Q: The target is ribonuclease VapC from Brachybacterium nesterenkovii: MTAPTDLAVLDASIVIAAQNPAEPLHDRVLSLLDEAAGLPWILHPLTHTELLVLPARAGGADAVARYQGLLTELGIEAAEPDGPADLHRREARVELAELRARTGLKLPDAAVLHLAVGTGALLLTLDERLARAARDEGVEVLGF

The starting nanobody is: EVQLVESGGGLVQAGGSLRLSCVASGITSDLLFVAWYRQPPGNERDWVATIQFEEPQYADSVKGRFTVSRDNAKNTLYLQMNSLEPEDTATYYCWDSLRRIWGQGTLVTVSS

Backbone model:
């Protein structure tokens, strides 16, 4: 028996496709975000880092600040410190290592899943392997 | 409240040029992910061009003829349309996908 989810974790594929009309699944992602519109949207800190790479490359600190301002305006927040997936906790690092070992996911994807498991969040992703692993862990998924 | 307002449309002969502008108001960040769409008469809206972190992308039908650019200081997105064809006749819209905001559109008519 699973309590209703109170928040949504977005992976990078969701945000990237929402930003870019040229992405094949752009319209599909906008629909998924509409389905989750009533929930707070959070990012794993590694997802947030991943999203900042292109603005950093394109225009340095100024471009990063502009992009971060947009995310904040849209209510897309990085996960709070001291949460269940805070990797400063040894137990969280052990949990993440075990999750990566059993799922075969690359560490960034395993970290996203770890956050979703720990928070009971709805996971939004376009990554088929991540979606499958999430369902196997009992996480509700929108996307694949 | 964020609003997008297009301008620069009009009647032009085939082979001609127009420059469209999309000005944002009420915005506190920039136009990073605002794109141009068009709706030909009797058809659905089609994506035309976007600019992602200073990298433009174009629909195949307009590559080499249209150029998208952005002036962050003016909160304005531009579409330079050259070598216009009658098939380019459409209402042109700005779309902010993350904020889900359409502009009101500006009509471009290309005559033979």
């Amino acid at each position: 028996m699973t309590a209703p989810t109170d928040l949504a974790v977005l992976d990078a594929s969701i945000v990237i496709a929402a930003q870019n009309p040229a992405e094949p699944l752009h319209d599909r992602v906008l629909s998924l975000l509409d389905e989750a519109a009533g929930l707070p949207w959070i990012l794993h800190p590694l997802t947030h880092t991943e999203l900042l790479v292109l603005p950093a490359r394109a225009g340095g600190a100024d471009a990063v600040a502009r992009y971060q301002g947009l995310l904040t305006e849209l209510g897309i927040e990085a996960a709070e410190p001291d949460g269940p997936a805070d990797l400063h906790r040894r137990e969280a690092r052990v949990e993440l290592a075990e999750l990566r070992a059993r799922t075969g996911l690359k560490l960034p994807d395993a970290a996203v899943l770890h956050l979703a498991v720990g928070t009971g969040a709805l996971l939004l992703t376009l990554d088929e392997r991540l979606a499958r692993a999430a369902r196997d862990e009992g996480v509700e998924v929108l996307g694949f | 409240e964020v609003q997008l307002v297009e301008s620069g449309g009009g009647l032009v002969q085939a082979g001609g040029s127009l420059r469209l502008s999309c000005v944002a108001s009420g915005i506190t960040s920039d136009l990073l992910f605002v794109a141009w769409y068009r709706q030909p008469p009797g058809n659905e809206r089609d994506w035309v061009a976007t600019i992602q972190f200073e990298e433009p992308q174009y629909a195949d039908s307009v590559k080499g003829r249209f150029t998208v650019s952005r002036d962050n200081a003016k909160n304005t997105l531009y579409l330079q349309m050259n070598s216009l064809e009658p098939e380019d006749t459409a209402t042109y819209y700005c779309w902010d996908s993350l904020r889900r905001i359409w502009g009101q559109g500006t009509l471009v008519t290309v005559s033979s």

Where do they meet?

A: The site spans target residues A18 to A22 and helical positions including L30, D34, L54, Y67, L70 and E73. Numbering runs sequentially along each chain, with no antibody scheme. All structures and outcomes here come from computer prediction, not from measurement.

Q: Take binder swaps T to S at position 50, S to N at 97 and L to I at 98. What happens?

A: T50 touches target P21, S97 hydrogen-bonds to A18's backbone, and L98 rests against A18, Q19 and L74. The mutant is predicted to weaken binding. S50 keeps P21, N97 bonds to Q19's backbone instead, and I98 loses A18, perhaps loosening the fit.

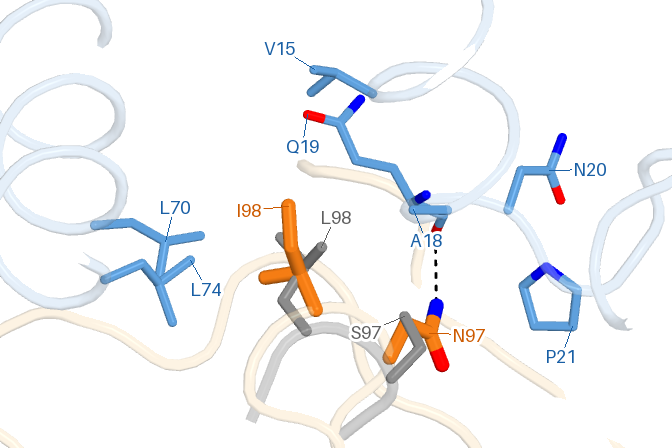
Swaps at 97 and 98 near target A18 and Q19, with old side chains gray, new ones orange and target residues blue. Dashes in these pictures mark polar contacts in a single prediction; the text counts only contacts that most of the models share.

Q: What about F to H at 33 and R to E at 99?

A: F33 contacts target Q19, Y67 and L70; R99 forms a salt bridge with E73. The predicted loss is large, with no reliable placement of the nanobody. Glutamate may repel E73, and histidine is less hydrophobic.

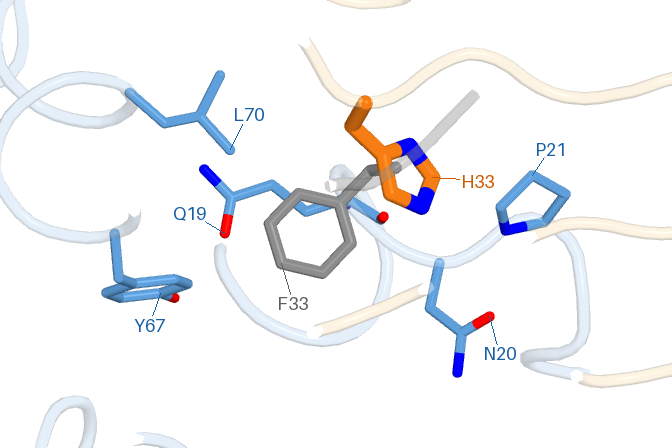
F to H at 33, near target Q19, Y67 and L70.

Q: And L to I at 32 with F to Y at 53?

A: Both touch target Y67, and F53 also meets L54 and P55. The pair is expected to reduce affinity. I32 only grazes R66, while Y53 meets L54, P55 and A58. Neither keeps Y67, which may matter.

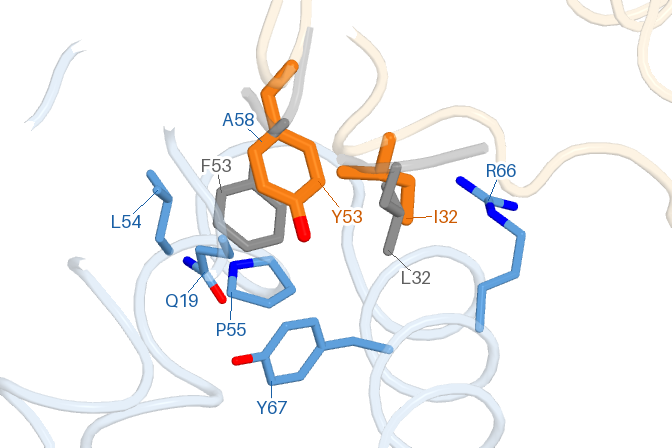
Swaps at 32 and 53, near target L54, R66 and Y67.

Q: D to Y at 30 and L to F at 98?

A: D30 pairs with target R66; L98 touches A18, Q19 and L74. This is a predicted loss. F98 retains those partners, but Y30 merely brushes R66, so the missing salt bridge or added bulk may be responsible.

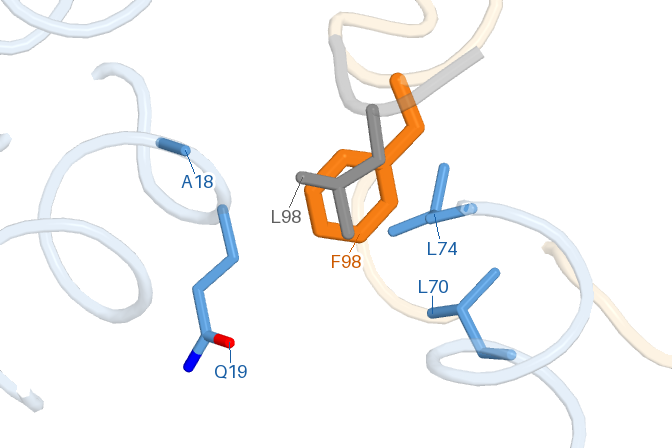
L to F at 98, near target A18, Q19 and L74.

Q: S to T at 29, E to D at 54 and L to M at 98?

A: S29 hydrogen-bonds to target E73, binder E54 has no steady partner, and L98 sits as before. These swaps are predicted to strengthen binding, and the mutant replaces the start as the running best. T29 adds target G69 and M98 adds L70, both keeping their old contacts. Flexible methionine may fit this hydrophobic patch better, though its share isn't isolated.

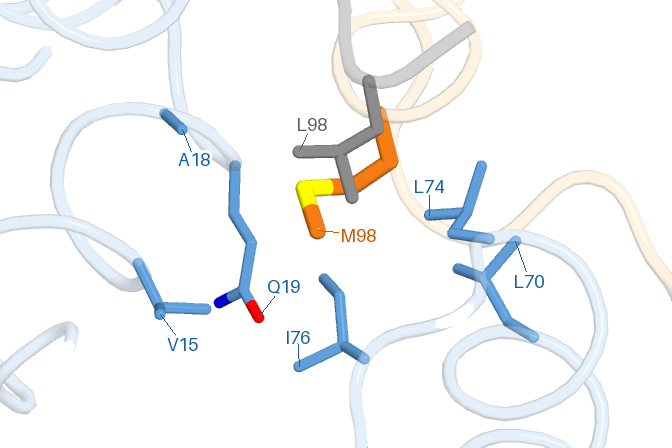
L to M at 98, near target L70 and L74.

Q: Q to V at 52, F to Y at 53 and R to N at 99?

A: Q52 touches target N20 and L54, F53 the patch around P55, and R99 both L70 and E73. Affinity is expected to fall sharply. No dependable arrangement emerges, but removing the charge facing E73 is a plausible contributor.

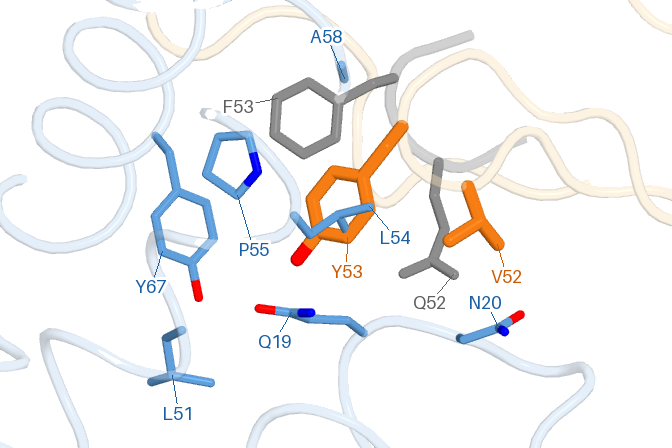
Swaps at 52 and 53, overlaid on the earlier pose near target N20 and L54.

Q: S to Q at 97 and R to W at 100?

A: S97 now bonds to target Q19's backbone; R100 bonds to L30's backbone and pairs with D34. The result is a large predicted loss, leaving new contacts uncertain. Tryptophan cannot form that salt bridge, and glutamine may be too long.

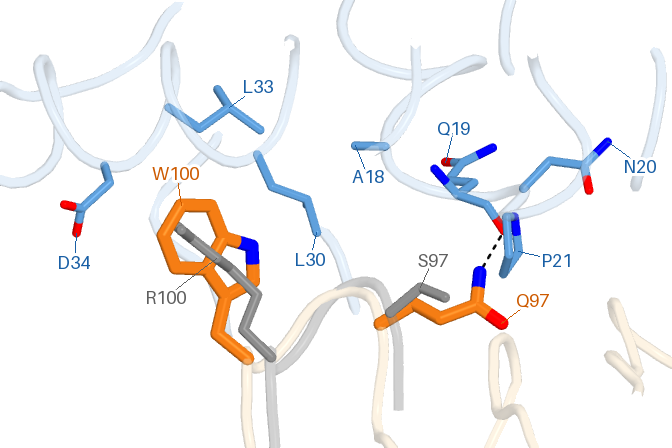
Swaps at 97 and 100, near target Q19, L30 and D34.

Q: How about D to G at 30 and E to I at 55?

A: D30 has its salt bridge to target R66, while E55 lacks a steady contact. This predicted gain becomes the running best. G30 gives up the bridge, I55 skims target L54, and binder T29 gains L70, though it and T28 lose hydrogen bonds to E73. The contacts don't readily explain the gain.

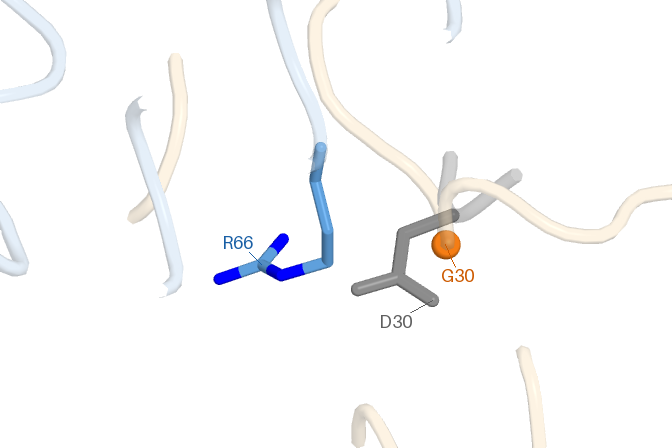
D to G at 30, near target R66.

Q: Q to P at 57 and M to N at 98?

A: Q57 hydrogen-bonds to target N20 and touches A22; M98 lies against A18, Q19, L70 and L74. Binding is predicted to weaken greatly, and the placement is uncertain. Proline lacks the hydrogen-bonding side chain, and short, polar asparagine probably suits the leucines poorly.

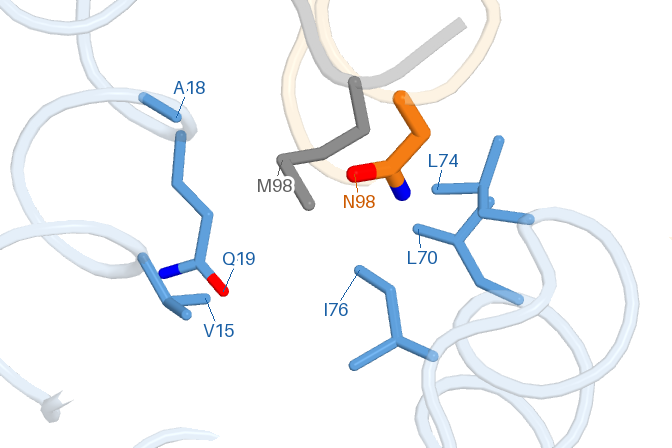
M to N at 98, overlaid on the earlier pose near target L70 and L74.

Q: F to E at 33 and S to V at 97?

A: F33 meets target Q19, Y67 and L70, and S97 bonds to Q19's backbone. Together the swaps are expected to reduce affinity. E33 keeps only Q19; V97 touches Q19 and P21 without the bond. Lost aromatic packing is a likely contributor.

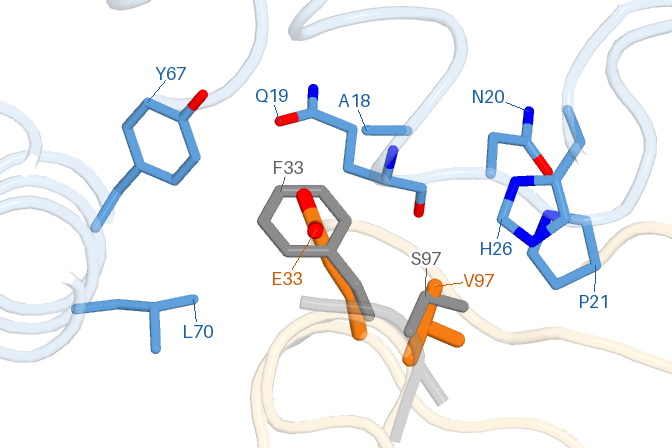
Swaps at 33 and 97, near target Q19, P21 and Y67.

Q: T to V at 50, Q to E at 57 and S to E at 97?

A: These contact target P21, N20 and Q19, respectively. The predicted loss is large. Yet those contacts survive, and E97 even bonds to target H26. Burying new charges may be costly, and some packing disappears, including binder M98 against A18.

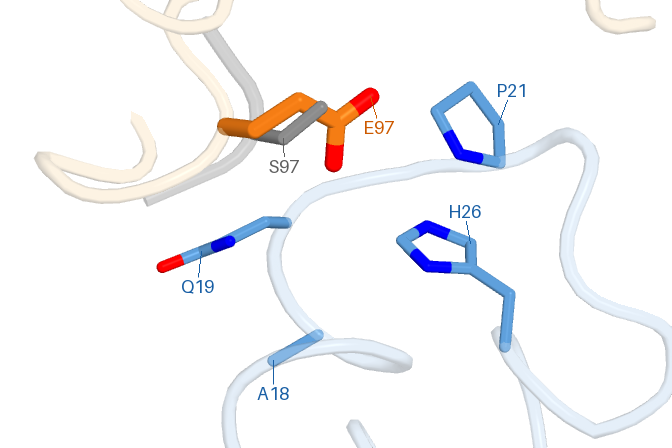
S to E at 97, near target Q19, P21 and H26.

Q: F to Y at 33 and F to M at 53?

A: F33 touches target Q19, Y67 and L70; F53 spans L54, P55, A58, A63 and Y67. The mutant is predicted to weaken binding. Y33 loses L70, and M53 loses L54 and Y67, suggesting poorer coverage of this hydrophobic surface.

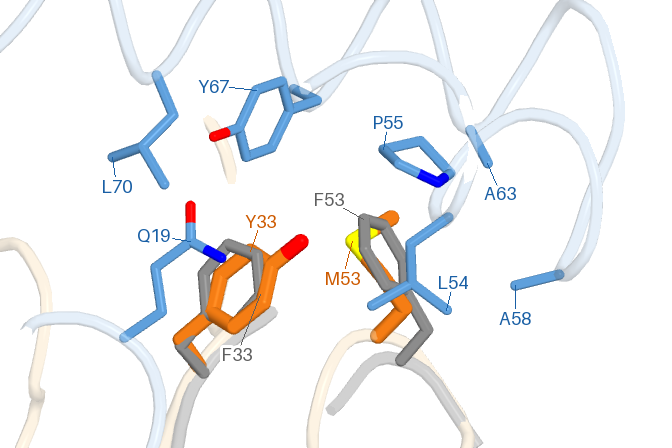
Swaps at 33 and 53, near target L54, Y67 and L70.

Q: T to I at 50, R to N at 99 and R to V at 100?

A: T50 touches target P21, and the arginines pair with E73 and D34. A steep drop in affinity is expected. I50 keeps P21, but N99 and V100 only graze R66 and L70, and the nanobody shifts. The salt bridges probably help hold its orientation.

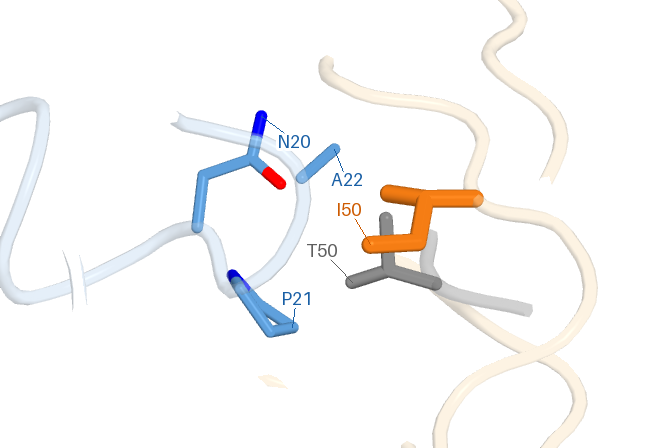
T to I at 50, near target N20, P21 and A22.

Q: F to Y at 53 and I to A at 55?

A: F53 covers the same hydrophobic patch, and I55 brushes target L54. Predicted binding is essentially unchanged, so the running best stays. Y53 loses A63 and Y67, and A55 has no steady partner. Gains elsewhere, such as binder S97 bonding to A18's backbone, may compensate.

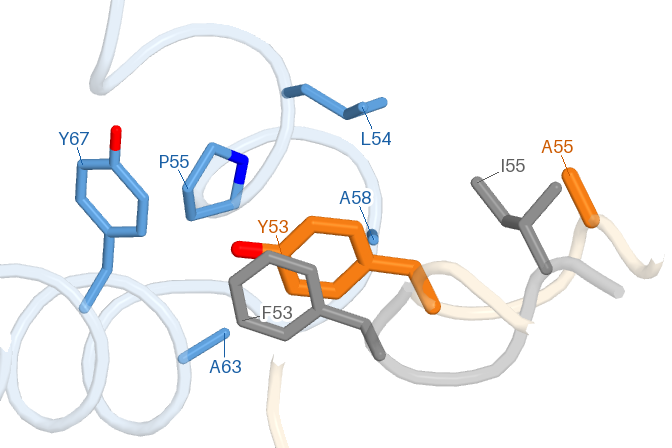
Swaps at 53 and 55, near target L54, A63 and Y67.

Q: V to M at 34 and S to T at 97?

A: V34 has no steady target contact; S97 bonds to Q19's backbone. The pair is expected to enhance affinity and is carried forward. M34 also lacks a partner, while T97 touches Q19 and P21 without that bond. Binder F33 gains target L54, and T29 gains a backbone hydrogen bond with R66. Threonine's extra methyl may improve packing, or M34 may adjust its loop.

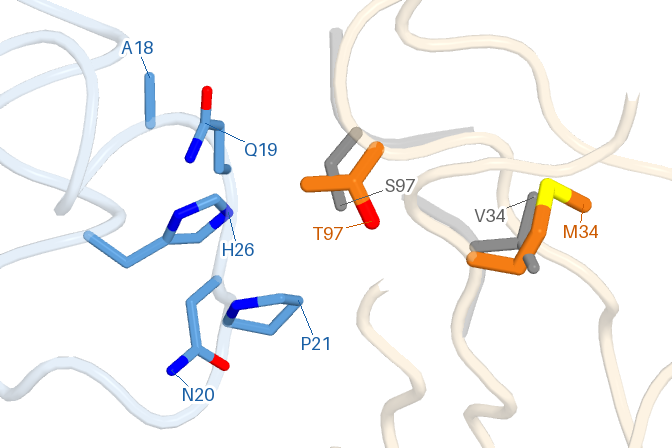
Swaps at 34 and 97, with target Q19 and P21.

Q: F to Q at 33 and R to Y at 99?

A: F33 now touches target Q19, L54, Y67 and L70; R99 meets L70 and pairs with E73. This brings a large predicted loss and no trustworthy structure, plausibly because hydrophobic packing and a salt bridge go together.

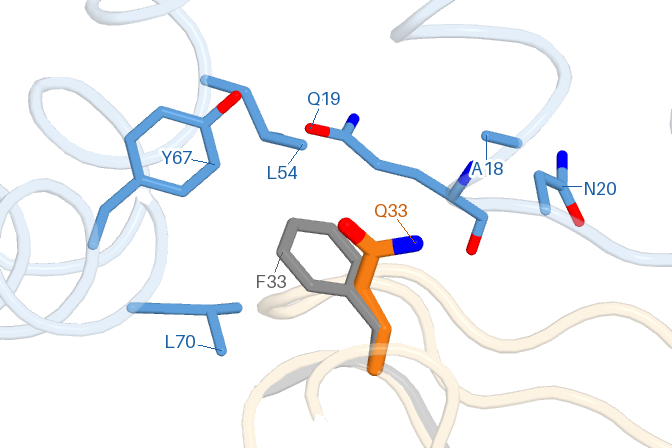
F to Q at 33, overlaid on the earlier pose near target Y67 and L70.

Q: Which design is best overall?

A: The one carrying T29, G30, M34, D54, I55, T97 and M98, predicted to bind far more strongly than the start: EVQLVESGGGLVQAGGSLRLSCVASGITTGLLFMAWYRQPPGNERDWVATIQFDIPQYADSVKGRFTVSRDNAKNTLYLQMNSLEPEDTATYYCWDTMRRIWGQGTLVTVSS

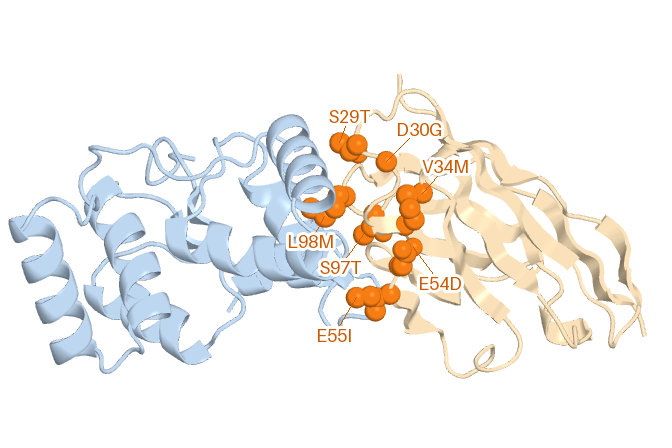
The final complex, target pale blue and binder pale orange, with changed side chains as orange spheres.

Q: What does this target want from a binder?

A: The predictions favor phenylalanines at binder positions 33 and 53 against the hydrophobic surface around target L54 and Y67, although tyrosine at 53 is tolerated in one pairing. They favor flexible, hydrophobic M98 beside target L70 and L74, and arginines at 99 and 100 facing E73 and D34. Along target Q19 to A22, they favor compact threonines at 50 and 97 and a neutral hydrogen-bonding Q57.

They argue against polar replacements at 33 or 98, larger side chains at 97, and removing either arginine, whereas the salt bridge to target R66 appears dispensable. Every mutant combines swaps, so each single-position preference remains an inference.